Mutating a minibinder against a Methylobacterium DUF6894 protein

The target is a DUF6894 domain-containing protein from Methylobacterium.

Target sequence: MPRFFFDIHDGQFLPDTDGTECADLDAARREAMISLPEIARWIIPRDGDNQAFTVLVRDEGGTVVYTATLTFAGLRLDGAAVAEPSPAG

Starting binder: SEEFIEFLRDNLEEAVRESENFSEDDVEEIVDAAEELVNGDSDTVTINLKGETFIANLMDIIGVLISHGVDISKSVIYALVKEARKKAQ

Predicted starting complex, target first:
Amino acid sequence: MPRFFFDIHDGQFLPDTDGTECADLDAARREAMISLPEIARWIIPRDGDNQAFTVLVRDEGGTVVYTATLTFAGLRLDGAAVAEPSPAG
Amino acid sequence: SEEFIEFLRDNLEEAVRESENFSEDDVEEIVDAAEELVNGDSDTVTINLKGETFIANLMDIIGVLISHGVDISKSVIYALVKEARKKAQ
């Protein structure tokens, strides 16, 4: 089976040196879609309201063939955010 | 792989310096369990930690460490998720 490499960018660069055998690009895409939320599940509660997790899927030739980004943006609403005037509008 | 196991051991030993409730023996128990899960054919292993017995897969190790107050790094979380996904395929 073809081997795909799943590099993660989340403020740090986490290269995949081992790779994973997947039947095809659709299988590699599904693997990325499963893994990305599993990683985010543990990190978001620790690291706070503004997180972005990007996977770059590379084939054996080193070509990036798929990318996905999962973003989390939390905002604490304690009554001030709606009432505060914005100078720009 | 042996590189993953060494990486895990090094990071857990560093984390234990900040935790008075997690010993070097506890680190060795976790590392031994991870090695069996990665290299063995079983999906789970028995972990004995502070007089408690757990049946755990690779993903469960993240939760066990966090529940025992070990401040594991993003790199450790990422590595455990990757190994667990490889095992599941």

All structures and binding effects here are model predictions, so experiments might show something different.

1. Y78R+Q89I is made on the starting binder, which serves as the template until something improves on it. Binder Y78, in helix 4, rests against target I8, L14 and I39, while the terminal Q89 hydrogen-bonds to target E31. In terms of predicted binding, the pair is neither a gain nor a loss, so the template stays. R78 still lies against target I8 and L14 and hydrogen-bonds to the F6 backbone, which may offset the lost ring. I89 only grazes the target.

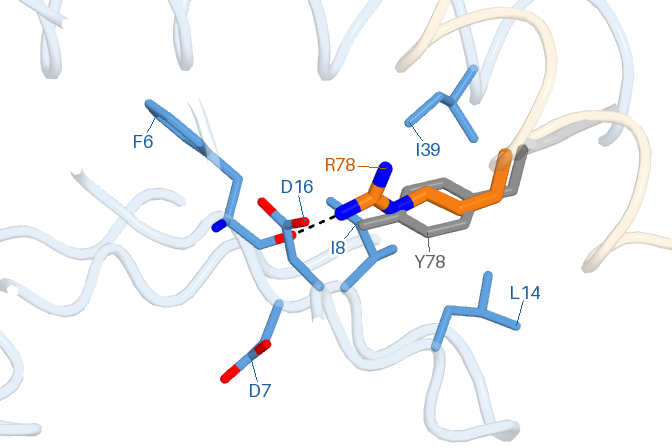
Y78R near target F6, I8, L14 and I39, with the old side chain gray, the new one orange and target residues blue. Throughout, dashed lines are the polar contacts of just the one model drawn; only those that persist from model to model count as bonds in the text.

2. D71W changes a binder loop residue that just brushes target R46. Per the model, binding moves neither up nor down, and the mutation is dropped. The tryptophan leans on R46 and binder K74 gains a hydrogen bond to the target D10 backbone, apparently to little net effect.

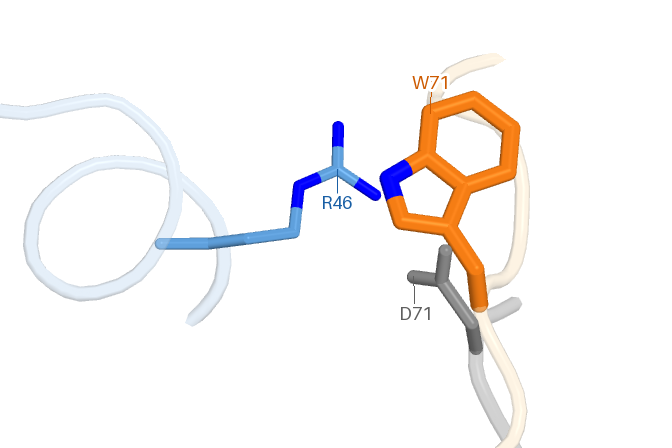
D71W beside target R46.

3. R85M replaces a helix 4 arginine that lies against target E31 and I34 and forms a salt bridge with E31. The interface is predicted to become weaker than the template's. Methionine contacts target I34 and S35, but that probably cannot replace arginine's pairing with the acid.

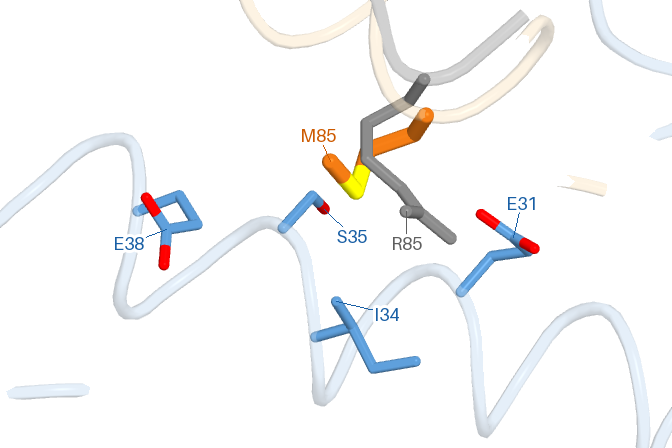
R85M with target E31, I34, S35 and E38.

4. R85K+Q89R alters both binder partners of target E31, the salt-bridging arginine and the hydrogen-bonding glutamine. This variant is expected to lose affinity. Yet both new residues form salt bridges with E31, and K85 also bonds to target E38 and S35. The contacts don't explain the loss, and either mutation could be responsible.

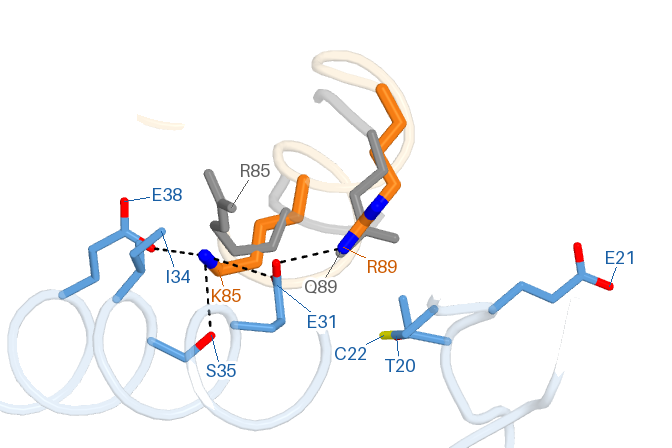
R85K+Q89R with target E31, I34, S35 and E38.

5. S73E+K82Y changes a loop serine that skims target R46 and a helix 4 lysine paired with target D16. In this model, it appears to leave the binder worse at binding. E73 remains peripheral, while Y82 settles against target F6. Losing the salt bridge is a plausible cause, though the two mutations aren't separated.

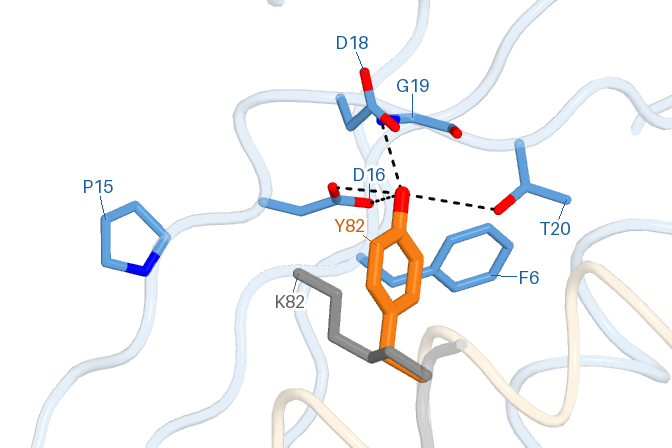
K82Y with target F6, D16 and D18.

6. R85L again removes the arginine that contacts target E31 and I34. For computed binding, this is a step backward from the template. Like methionine, leucine reaches target I34 and S35 but lets go of E31, suggesting that hydrophobic contact alone is insufficient here.

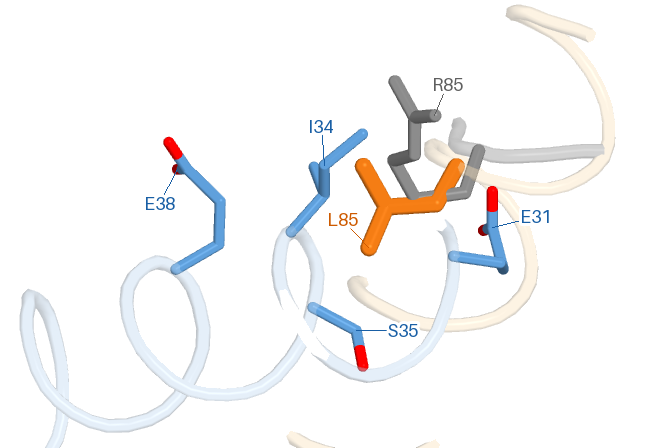
R85L with target E31, I34, S35 and E38.

7. K74R swaps a helix 4 lysine that touches target D10 and I43 and pairs with D47. Modelled binding moves upward, and this variant becomes the template. R74 keeps the I43 contact, forms salt bridges with both target D10 and D47, and hydrogen-bonds to Q51. Its broad guanidinium group can serve several partners at once, which likely outweighs the nearby positive charge of target R46.

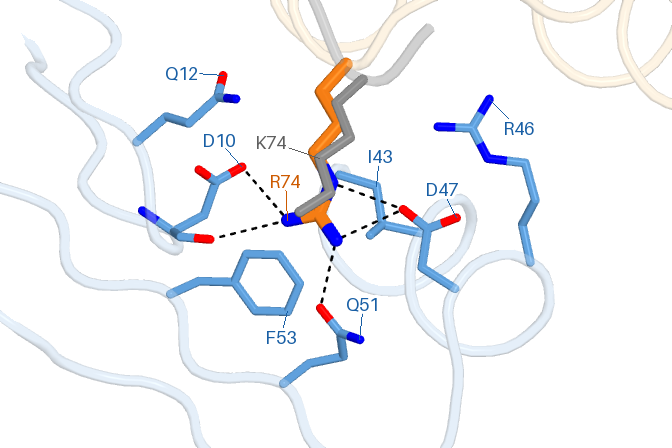
K74R among target D10, I43, R46, D47 and Q51.

8. K82E+R85K changes the binder residues that pair with target D16 and E31, respectively. The interface is predicted to become far weaker. No reliable binding arrangement emerges, so there are no new contacts to read. A glutamate facing D16 would plausibly be repelled, but R85K may contribute too.

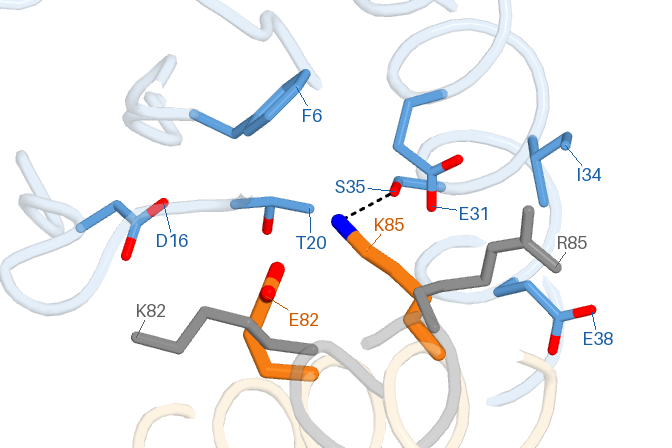
K82E+R85K with target D16, E31, I34 and E38.

9. M59N+I66L sits in helix 3, where the template's M59 lightly touches target E38 and W42, and its I66 rests on W42. The variant is expected to gain affinity, and both mutations join the template. N59 only grazes W42, while L66 stays against it. Binder I77 now reaches target I43, and binder R85 reaches target E38, so helix 4 may seat better. Neither mutation can be credited alone.

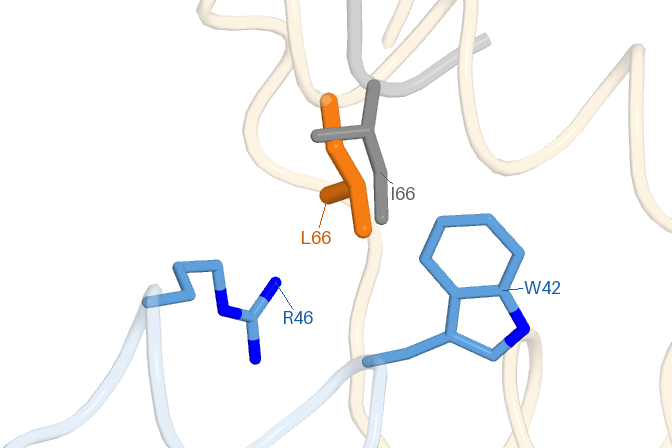
I66L with target W42 and R46.

10. I62L+K82R exchanges a helix 3 isoleucine lying on target W42 and the lysine paired with target D16. In this model, the binder appears no better or worse, so the template stands. L62 keeps the tryptophan contact and R82 keeps the salt bridge while lying against D16, so both seem to do their predecessors' jobs.

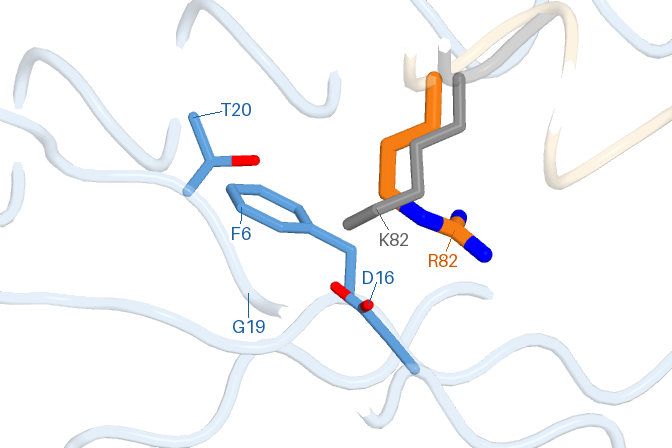
K82R with target F6, D16, G19 and T20.

11. I77R+R85E affects two helix 4 residues: I77 sits against target W42 and I43, and R85 pairs with target E31 while touching I34 and E38. In predicted binding, this is a large step backward, and the model cannot place the binder with confidence. A charge on a hydrophobic patch and an acid facing other acids could both be costly.

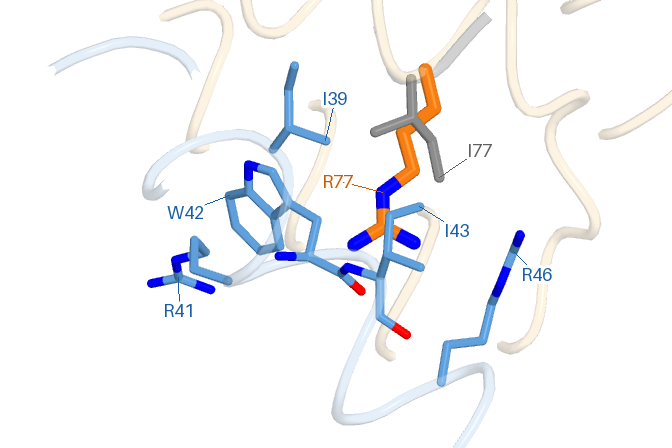
I77R, laid onto the earlier design's pose, with target I39, W42, I43 and R46.

12. N59M+R74K restores two starting residues. Binder N59 hardly meets target W42, whereas R74 engages target D10, I43, D47 and Q51. Per the model, binding moves sharply downward. M59 makes only glancing contact. K74 keeps both salt bridges but loses Q51, and binder Y78 gives up target D10 and I43 while bonding to the F6 backbone. Given variant 7, losing the arginine probably accounts for part of the drop.

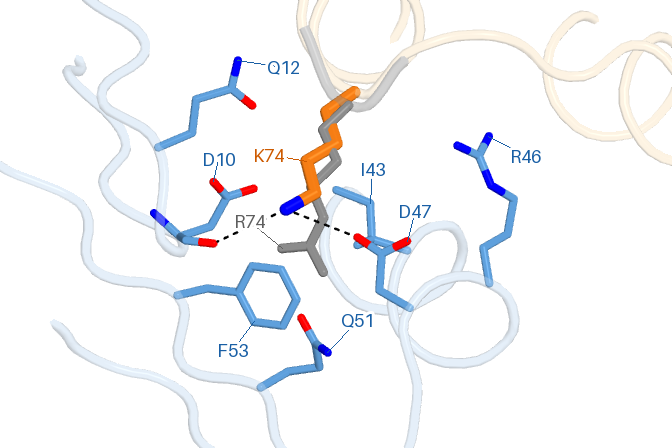
R74K with target D10, I43, D47 and Q51.

13. I62F+K82Q replaces an isoleucine on target W42 and the lysine that bridges to target D16. The computed interface becomes much weaker, with no trustworthy placement of the binder. The larger ring may crowd W42, and neutral glutamine cannot form a salt bridge, but their shares of the loss are unknown.

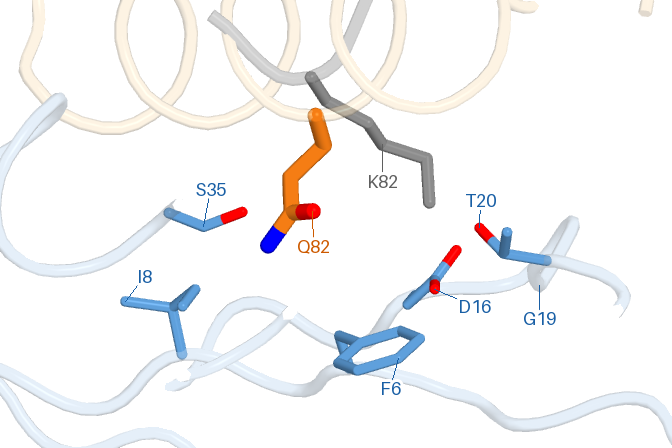
K82Q with target F6, D16, G19 and T20.

14. F4L+I72L changes a helix 1 residue with no consistent target contact and a loop residue whose backbone hydrogen-bonds to target R46. The variant is predicted to gain affinity and becomes the template. L4 just brushes target D18, and L72 keeps the same backbone bond. These contacts don't account for the gain, which might reflect packing within the binder.

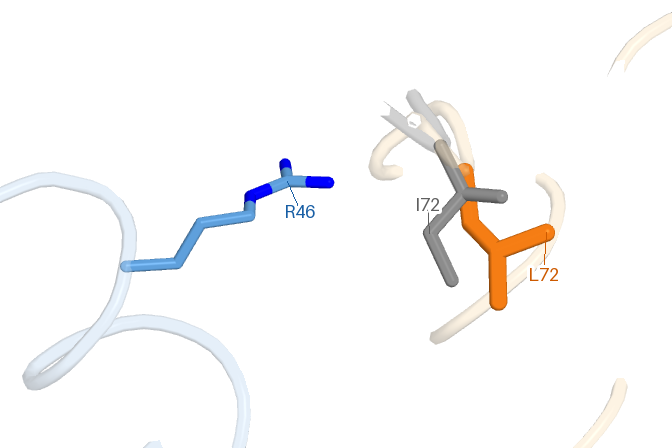
I72L beside target R46.

15. R74K+Y78K removes the arginine bonded to target D10, D47 and Q51, along with a tyrosine that now nestles among target I8, L14, I39, I43 and F53 and hydrogen-bonds to D10. In this model, it appears to leave the binder far worse at binding. K74 loses Q51, and K78 bonds to the target backbone at F6 and L14 but abandons D10, I39, I43 and F53. A slim lysine probably covers this patch poorly, though arginine at 78 was tolerated in variant 1 and R74K likely shares the blame.

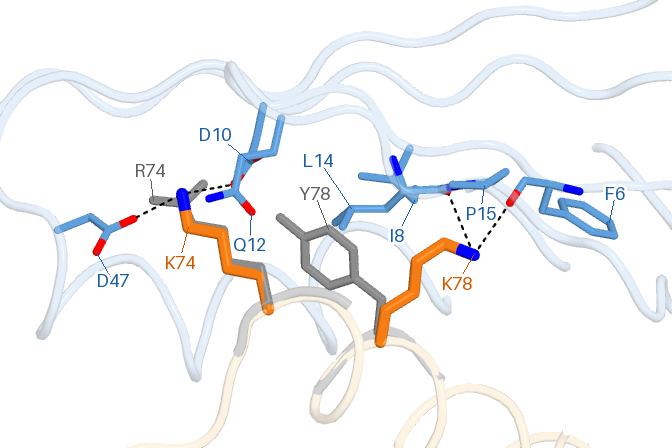
R74K+Y78K with target F6, I8, D10, L14 and D47.

16. N59D+R74K changes the asparagine at the edge of target W42 and the same arginine between target D10, D47 and Q51. For modelled binding, it is a major step backward. D59 remains marginal, K74 keeps its salt bridges without reaching Q51, and binder R85 slips off target E38. Charge alone again seems insufficient at 74, although the added acid may also hurt.

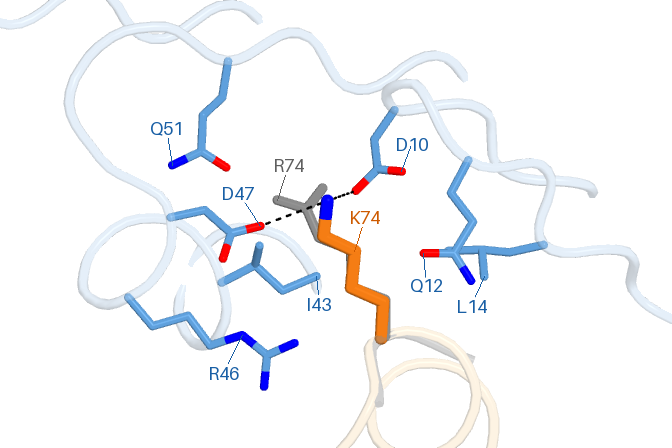
R74K with target D10, L14, I43, D47 and Q51.

17. L66M+Q89R replaces a leucine on target W42 and the glutamine that hydrogen-bonds to target E31. Predicted binding moves downward from the template. M66 touches target W42 and R46, while R89 pairs with target E31, rests on T20 and bonds to the E21 backbone. The added contacts leave the loss unexplained. Q89R also appears in variant 4, but is never tested alone.

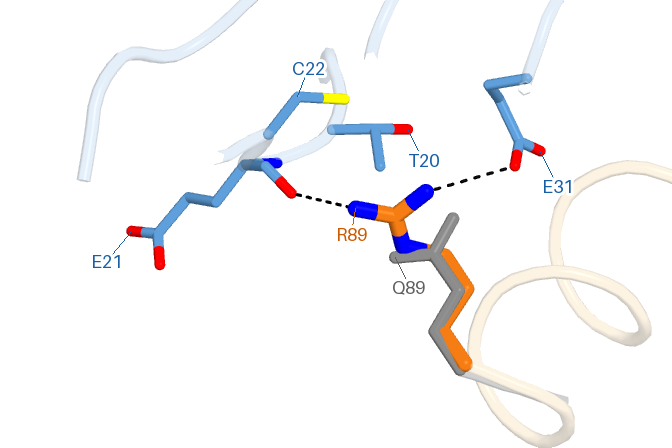
Q89R with target T20, E21, C22 and E31.

The best design is variant 14, which carries F4L+M59N+I66L+I72L+K74R. It is predicted to bind far better than the start, with a confidently modelled interface.

Final binder: SEELIEFLRDNLEEAVRESENFSEDDVEEIVDAAEELVNGDSDTVTINLKGETFIANLNDIIGVLLSHGVDLSRSVIYALVKEARKKAQ

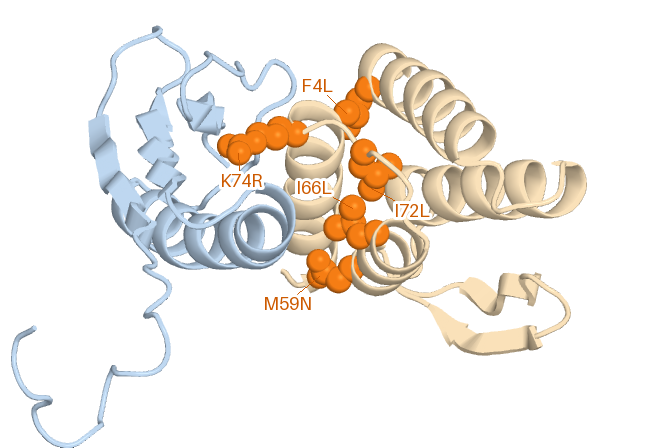
The final complex, with the target pale blue, the binder pale orange and side chains that differ from the start as orange spheres.

For this target, the predictions favor a helix 4 that sets positive side chains against the target's acids. Arginine is preferred over lysine at binder position 74, where it reaches target D10, D47 and Q51. Position 85 also favors arginine, facing target E31, while either lysine or arginine appears to serve at 82, opposite target D16.

They also favor nonpolar contact between those charges. Binder I77, Y78 and V81 cover the patch around target I39 and I43, and isoleucine or leucine at binder positions 62 and 66 meets target W42. At the edges, the backbone of binder L72 holds target R46 and binder Q89 bonds to target E31. The pairs F4L+I72L and M59N+I66L are best kept together, since each helped as a pair.

The clearest things to avoid are methionine or leucine at 85 and lysine at 74. On the weaker evidence of double mutants, also avoid neutral or acidic residues at 82, glutamate or lysine at 85, arginine at 77 or 89, lysine at 78 and phenylalanine at 62.